# Fitting a minibinder to a bacterial phosphatase domain

The starting design is a 73-residue minibinder with three helices. It lays its second and third helices, along with neighboring loops, against a tyrosine specific protein phosphatases domain-containing protein from Micrococcaceae.

Target sequence: MDDRPGPPAGWDGALNARRLAGDVWRMGRSERLTPAGWRAAAAAGVRTVVDLRNGDERRRRPEDPVDEPAARAGITVLHRPTEDPAHPEFSLVGTPYLNHPRAYPDYLRLFPGPVGAAVRAVAAAEGAVVVHCSAGRDRTGLLALLLLRLAGASPERILAEDEAAVRGINAWHRVAPVPHPVERHHPPERLEAVLADRRAALAPLARGLDAAAWLRAAGLGAGELTALRERLSRPGGP

Starting binder: MTDEEARELNRRSKRTIKEALEEAFANEEFDSEDLQKRIIEEIESYAKAFRESGRPVPKEMREFFADLYRDMR

Here is the predicted structure of the unmutated complex.
């Protein structure tokens, strides 16, 4: 397991994209990829994309690159939402921290089926796999936490992974063609405060989450856990 | 908390959040950290009041928060 997060993927248009571990990649919403970006992902071996978003988020925005389905013809897109916003408890316990690791314990408690299904899709994926949500930070970050804990990554590696995702979406906010409705680019001193607050919430999970036990309780079998560990330990490509 | 108090809290919370968003849309240079903090604090205050009262959050409010969170993604 590398002790530092990977560099930006360099896939044209890609939002917050990089290798997580082995042949698992992470990014923000896939609508940002240009046709050349999709071809670059395929050239890196990607054959599966796991979209963690709710169905009503899976839409192109006017400022997104032109869609060219042929550019991703060899790539399977799976839809595995990790949450149910209509769940009665979601509004009370998890949703105030929707874009923050403070919500992760509530996701693990409320949505073991959905989160487990997303991880199962990674286990069974053909070729290299990309997991993504909107920003590539929080729903993707929950899966990253589970996968890195399963792979035996240090707490420091897990905290660095979250930091890299935060810095990645923050860099996007500086150059995004349309501003996000409620989140803007943070200057360096404010960004450090944001990171410190996130680390405080994430550190207990990075140190103590038994991901294997949690995934088994969510329905994954021993063979699926073995497949995940093998996938996560594969030598990285270029 | 009475039924009337709960209905007033629902109306007030929706108004507070909607006004904050409208102010932000009207001001291209708004402080996004401040906006997010105000929204989160209102949601936390709302959730706390219902949790302490033992009342379930009404379906209307769960749908309002779900739509809001979709828009914040």
């Amino acid at each position: 397991m590398d002790d530092r997060p990977g560099p930006p993927a360099g896939w044209d248009g890609a939002l917050n994209a990089r290798r997580l571990a082995g042949d698992v990649w992470r990014m923000g919403r896939s609508e940002r990829l240009t046709p050349a970006g999709w071809r670059a992902a395929a050239a890196a071996g990607v054959r599966t994309v796991v979209d963690l978003r709710n169905g009503d988020e899976r839409r192109r925005r006017p400022e997104d690159p032109v869609d060219e389905p042929a550019a991703r013809a060899g790539i399977t897109v799976l839809h595995r939402p990790t949450e149910d916003p209509a769940h009665p408890e979601f509004s009370l316990v998890g949703t105030p921290y929707l874009n923050h690791p403070r919500a992760y314990p509530d996701y693990l408690r409320l949505f073991p089926g959905p989160v487990g299904a997303a991880v199962r899709a990674v286990a069974a994926a053909e070729g290299a796999v990309v997991v993504h949500c909107s920003a590539g930070r929080d729903r993707t970050g929950l899966l990253a936490l589970l996968l890195l804990r399963l792979a035996g990554a240090s707490p420091e590696r897990i905290l660095a992974e979250d930091e890299a995702a935060v810095r990645g979406i923050n860099a996007w906010h500086r150059v995004a063609p349309v501003p996000h409705p409620v989140e803007r680019h943070h200057p360096p001193e404010r960004l450090e405060a944001v990171l410190a607050d996130r680390r405080a919430a994430l550190a207990p999970l990075a140190r103590g989450l038994d991901a294997a036990a949690w995934l088994r309780a969510a329905g994954l079998g021993a063979g699926e856990l073995t497949a995940l560990r093998e996938r996560l330990s594969r030598p990285g490509g270029p | 908390m009475t039924d009337e108090e709960a209905r007033e809290l629902n109306r007030r919370s929706k108004r507070t959040i909607k006004e904050a968003l409208e102010e932000a849309f009207a001001n291209e240079e708004f402080d996004s950290e401040d906006l997010q903090k105000r929204i989160i604090e209102e949601i936390e205050s709302y959730a706390k009041a219902f949790r302490e009262s033992g009342r379930p959050v009404p379906k209307e409010m769960r749908e309002f928060f779900a739509d809001l969170y979709r828009d914040m993604r």

Helix 2 runs from the target's V182 loop toward its P96 and L92. Helix 3 lies against target T95 and L98, and the binder's tail reaches target E83 and R139. All structures and shifts in binding here are computed, and none has been checked by experiment. Each round alters the current lead, the best design so far, and is compared with it.

## The tail and the helical face

Does I43W + R73N make the binder stickier? I43, in helix 2, rests on target P96. The terminal R73 forms a salt bridge with target E83, hydrogen-bonds to Y107, and lies against L98 and the similarly charged R139.

No, it is predicted to be less sticky, and no reliable bound arrangement emerges. Asparagine may be too short to replace arginine, or tryptophan too bulky for its site, but this pair cannot tell us which.

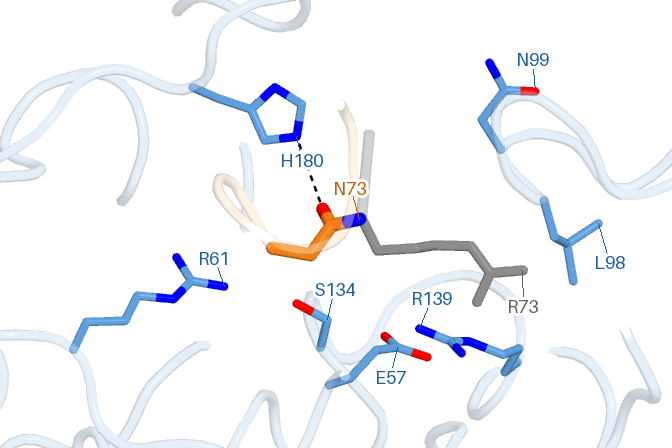
R73N near target L98, S134 and R139, with the old side chain gray, the new one orange and target residues blue. Here and below, any dashes link polar atoms that lie close in one sampled model; the description keeps to bonds found in a majority of the models.

Which way does M72F shift affinity, given that this helix 3 methionine leans on target V182?

Neither way: predicted affinity is about unchanged, and methionine stays. The ring touches target N99, H180 and E183 as well as V182, and its backbone hydrogen-bonds to R137. Touching more surface need not mean binding better.

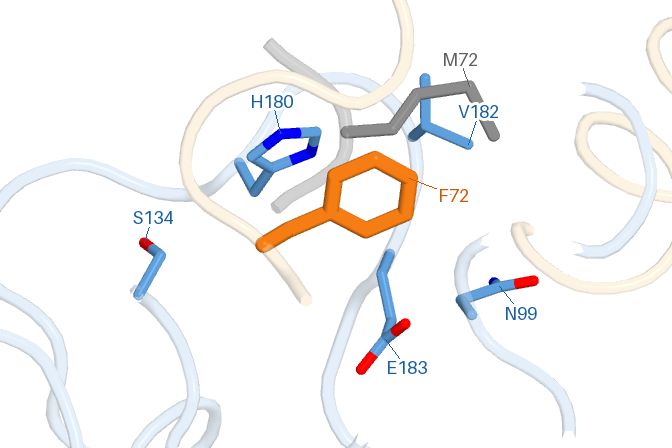
M72F among target N99, H180, V182 and E183, with the old binder overlaid on the new pose.

Binder L35 meets the same target valine from helix 2. Does L35F compromise binding?

No, modelled binding is intact, though no better, so the change is left behind. Phenylalanine still meets V182. Binder Y69 gains contact with target F90 while binder Q36 loses V182, which may amount to an even trade.

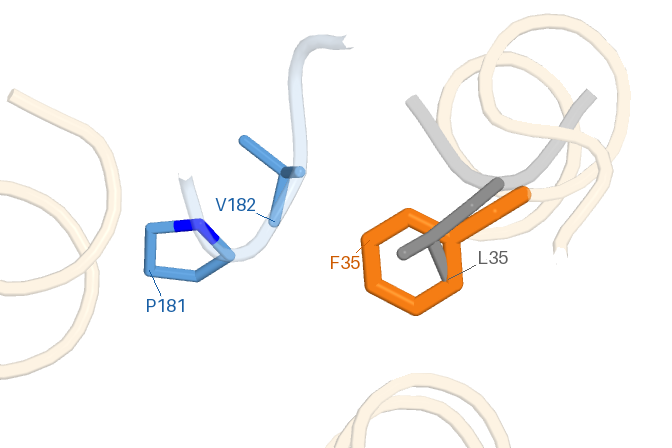
L35F beside target P181 and V182.

Does R73L hold the target more tightly, with leucine replacing the arginine that bonds to target E83 and Y107?

Seemingly not; its predicted grip loosens, and its placement becomes uncertain. Leucine offers hydrocarbon but neither a charge nor a side-chain hydrogen bond, which suggests that arginine's polar tip matters.

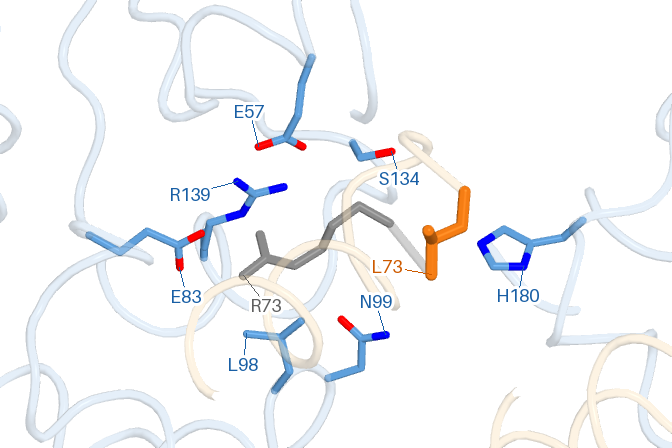
R73L overlaid on the earlier pose, near target E83, L98 and R139.

## The loops and the flanks of the helices

Binder F30, in the loop before helix 2, lies against target R184. Would you agree that F30L binds better than the current lead?

The prediction disagrees: it binds worse, with no dependable pose. A flat aromatic ring can lie along an arginine in a way that branched leucine may not reproduce.

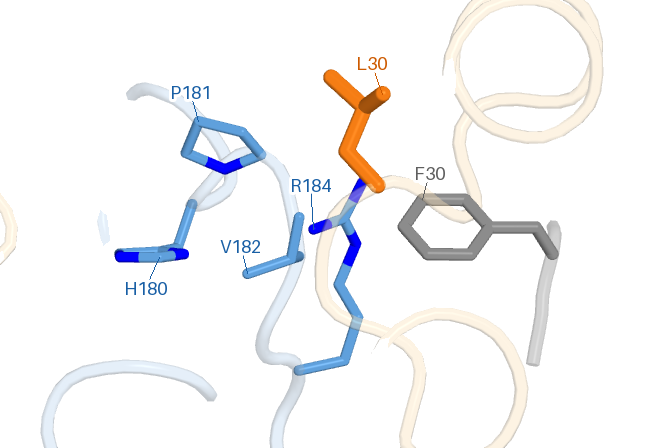
F30L overlaid on the earlier pose, near target V182 and R184.

Does A47S, which adds a hydroxyl where helix 2 touches target L92, make the binder stickier?

No, it is computed to be about equally sticky, and alanine stays. Serine keeps the L92 contact, probably because it is nearly as small. Elsewhere, binder R70 comes against target E57.

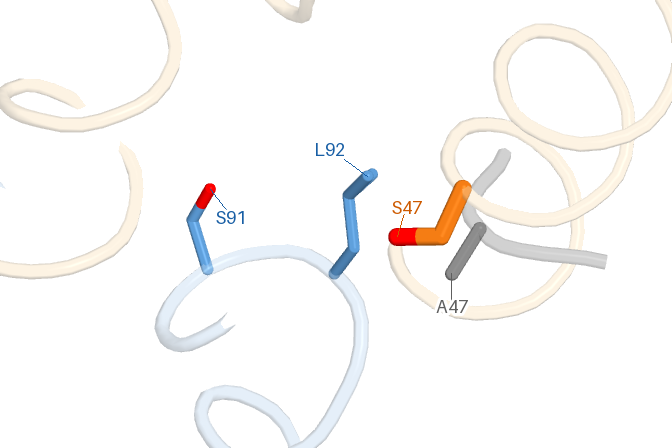
A47S beside target S91 and L92.

Where does affinity go with R73F, which puts a ring in place of the arginine reaching target E83, L98 and Y107?

Downward; affinity is predicted to drop, and the binder cannot be placed with confidence. Like asparagine and leucine, phenylalanine cannot form the salt bridge, a plausible common weakness.

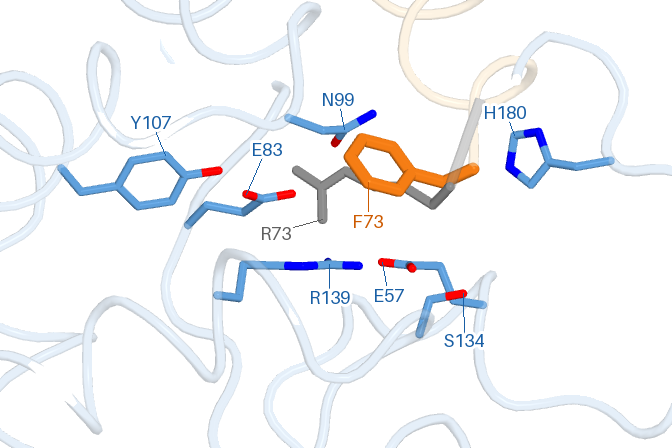
R73F among target E83, Y107 and R139.

Does D31W + R62W compromise binding? Loop residue D31 forms a salt bridge with target R190, while R62 in helix 3 only skims the target's P85 to P88 stretch and S91.

Yes, predicted binding is compromised, and no trustworthy pose results. Losing the charge pair could be responsible, as could the bulk of either tryptophan.

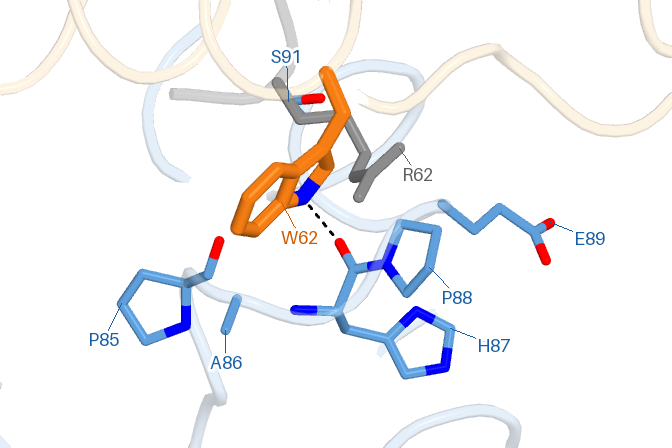
R62W near target P85, A86, P88 and S91.

E44, in helix 2, touches target P96 and hydrogen-bonds to Y97. Does E44V hold on more tightly?

Seemingly not; its modelled grip stays similar, and glutamate remains. Valine keeps the P96 contact without the hydrogen bond, so that bond appears dispensable here.

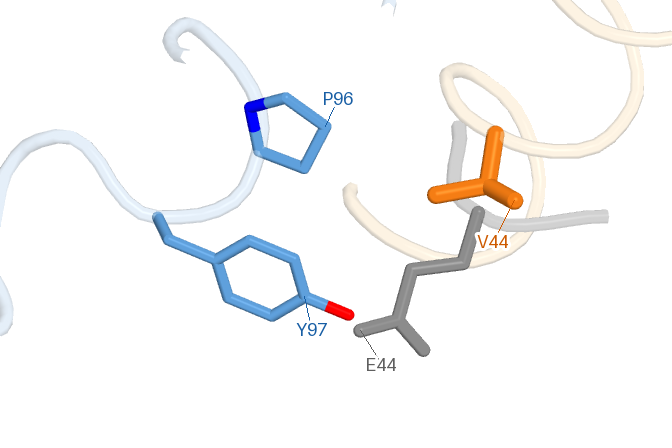
E44V beside target P96 and Y97.

Binder R70, in helix 3, sits close to another positive charge, target R59. Is it fair to call R70A the better binder?

No, it is predicted to bind worse, and its position on the target is unresolved. The starting contacts do not explain this loss.

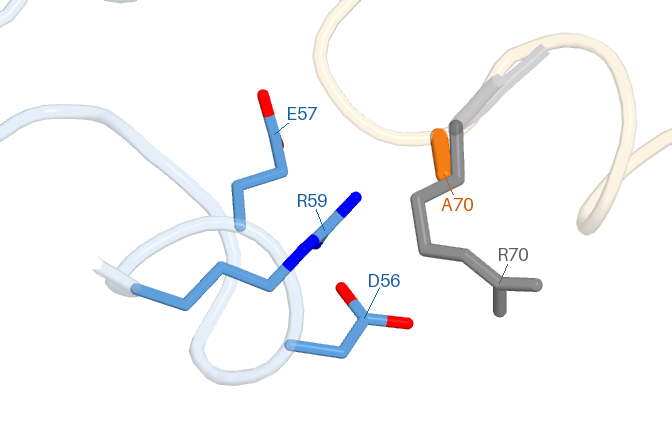
R70A overlaid on the earlier pose, near target D56, E57 and R59.

## Helix 3 and the loop before helix 2

The current lead is still the starting design, whose D71 in helix 3 makes no lasting contact with the target. Does D71L make it stickier?

Yes, far stickier by prediction, and this becomes the current lead. Leucine settles on target P181 and V182, nonpolar side chains that probably suit it much better than a charged, water-loving aspartate. Elsewhere, binder E33 gains a salt bridge with target R190, and binder F65 and Y69 meet target S91 and F90 respectively. Binder Q36 stops resting on V182.

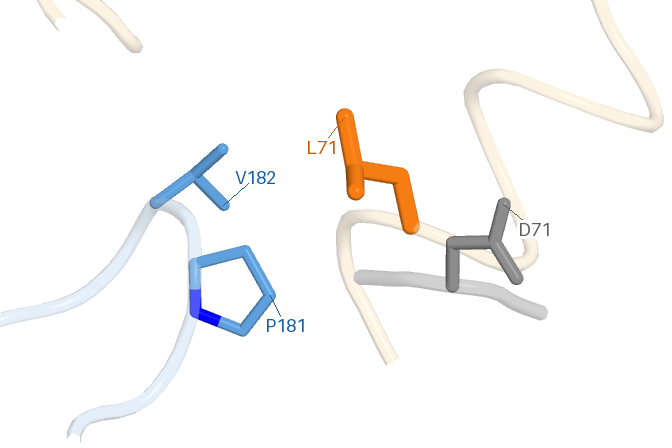
D71L beside target P181 and V182.

In this lead, binder F30 touches both V182 and R184 of the target. In which direction does F30I move affinity?

Sharply downward in the prediction, so phenylalanine stays. Isoleucine finds no stable contact. Binder S32 loses target E183, binder Q36 loses a hydrogen bond to the V182 backbone, and binder E44 no longer rests on target Y97. Taken with F30L, this suggests that the site needs the ring's shape or reach, beyond simple greasiness.

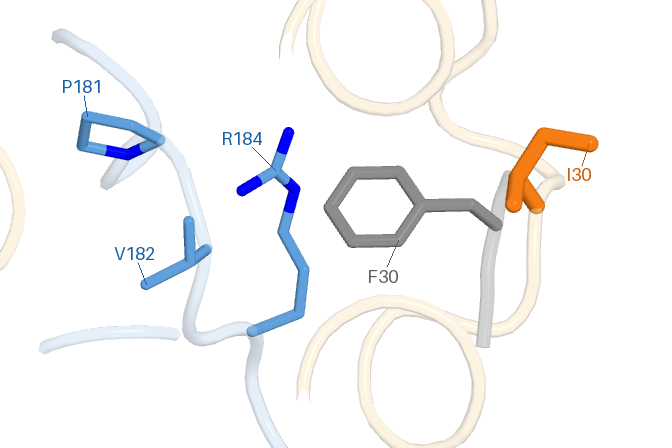
F30I near target P181, V182 and R184.

Does E28P + R62V compromise binding? Loop residue E28 only brushes target R184, and R62 in helix 3 grazes target P88 and S91.

It doesn't; predicted binding strengthens, and both changes join the current lead. V62 nestles against target A86 and P88, binder Y69 gains a hydrogen bond to target R139, and P28 has no persistent target contact. Valine may fit that small nonpolar patch, and proline may stiffen the loop, but neither can be credited alone.

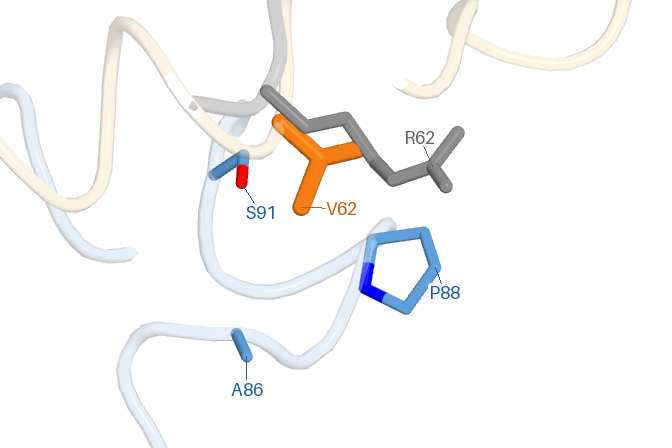
R62V beside target A86, P88 and S91.

Does R73F hold more tightly in this new setting? The arginine retains its earlier partners and now also hydrogen-bonds to the backbone of target L98.

Seemingly not; the computed grip loosens greatly, and arginine stays. Phenylalanine touches target E57 and R139, and its backbone bonds to S134, but arginine's salt bridge and hydrogen bonds to Y107 and L98 are gone. Contacts also shift along helix 2, where I40 and I43 leave target P96 and E44 loses its bond to Y97. The arginine may therefore help align the whole binder.

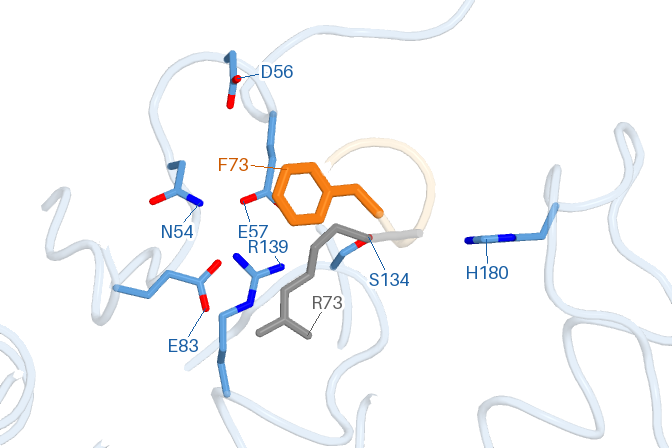
R73F among target E57, E83, S134 and R139.

## Around the target's P181, L92 and E83

Binder F25, in helix 1, touches target P181, while binder L71 covers P181 and V182. Would you agree that F25I + L71H is a better binder?

The prediction says it is worse, so the current lead stands. I25 loses regular contact, H71 merely grazes target H180, P181 and V182, and binder Y69 parts from target F90. Poorer nonpolar cover of this loop is a likely cause, though the two changes cannot be separated.

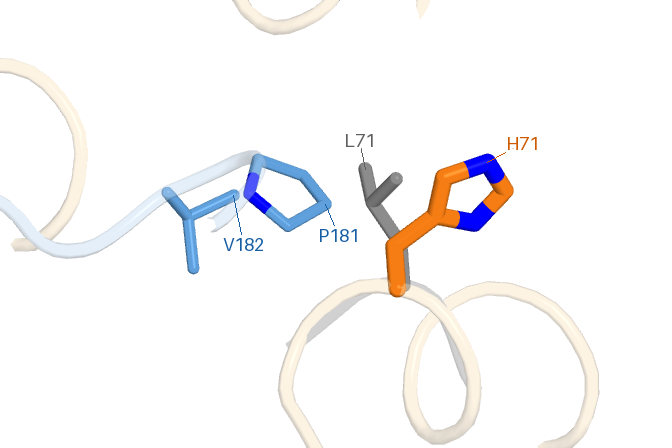
L71H beside target P181 and V182.

Does F50L make the binder stickier, when this helix 2 phenylalanine has no consistent contact with the target?

Yes, it is predicted to be stickier, and it becomes the current lead. Leucine itself only brushes target L92, but binder V57 now meets target P88 and binder A66 meets target P85, while binder E44 stops leaning on target Y97. The benefit may be indirect, with a smaller side chain letting nearby parts of the binder settle closer.

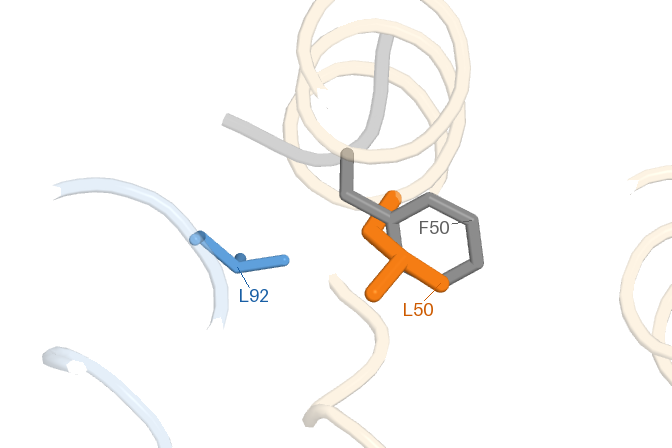
F50L near target L92.

Which way does L50H + Y69N shift affinity? L50 lightly touches target L92. Y69, in helix 3, hydrogen-bonds to target N54, E83 and R139 and presses against E83, P85, F90 and L98.

Neither way; predicted affinity is about the same, and the pair is not kept. H50 has no sustained contact, while N69 preserves the E83 bond and the contacts with P85 and L98. Binder M72 gains a backbone hydrogen bond to target N99, and binder R73 meets target E57 but loses its bond to L98. Binder I43 and V57 also give up some packing. Gains may offset losses, or one change may mask the other.

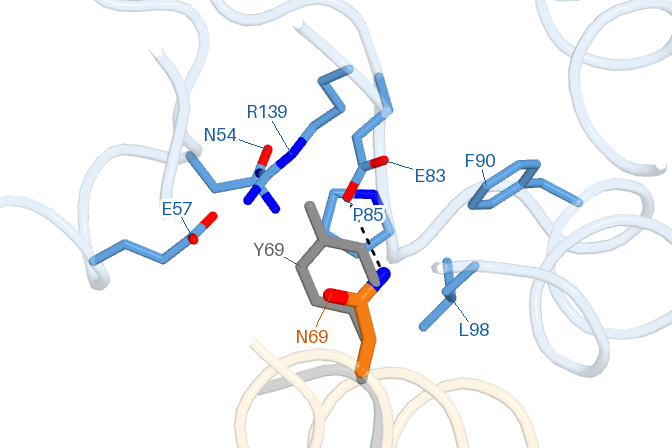
Y69N among target N54, E83, P85, L98 and R139.

## The interface as a whole

The best design overall carries E28P + F50L + R62V + D71L and is predicted to bind far better than the start, with a confidently modelled interface.

Final binder: MTDEEARELNRRSKRTIKEALEEAFANPEFDSEDLQKRIIEEIESYAKALRESGRPVPKEMVEFFADLYRLMR

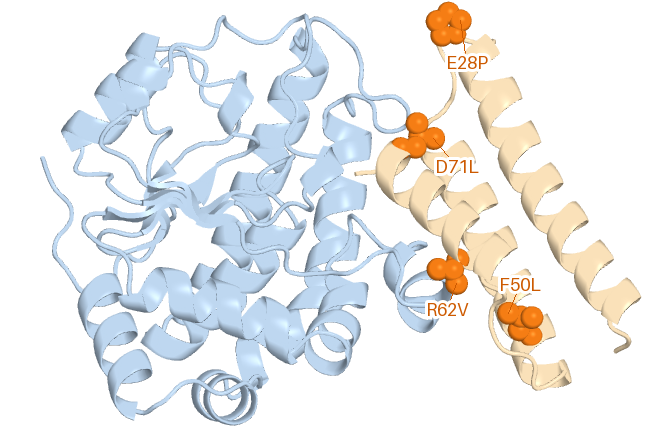
The final complex, with the target pale blue, the binder pale orange and side chains that differ from the start as orange spheres.

What, then, does this target want? Around its P181, V182 and R184, the predictions favor nonpolar cover: leucine at binder position 71 and an aromatic ring at 30, with F25 alongside. At the tail they favor arginine at 73, reaching target E83 and Y107. They also favor keeping binder R70, which forms a salt bridge with target D56 in the final model. Near the target's P85 to L92 stretch, they prefer leucine to phenylalanine at 50, and they favor valine at 62 together with the loop proline at 28.

The predictions are indifferent to larger rings at 35 and 72, valine at 44 and serine at 47. They argue against aliphatic replacements for F30, aspartate at 71 and uncharged replacements for R73, and against removing an arginine merely because another positive charge lies nearby.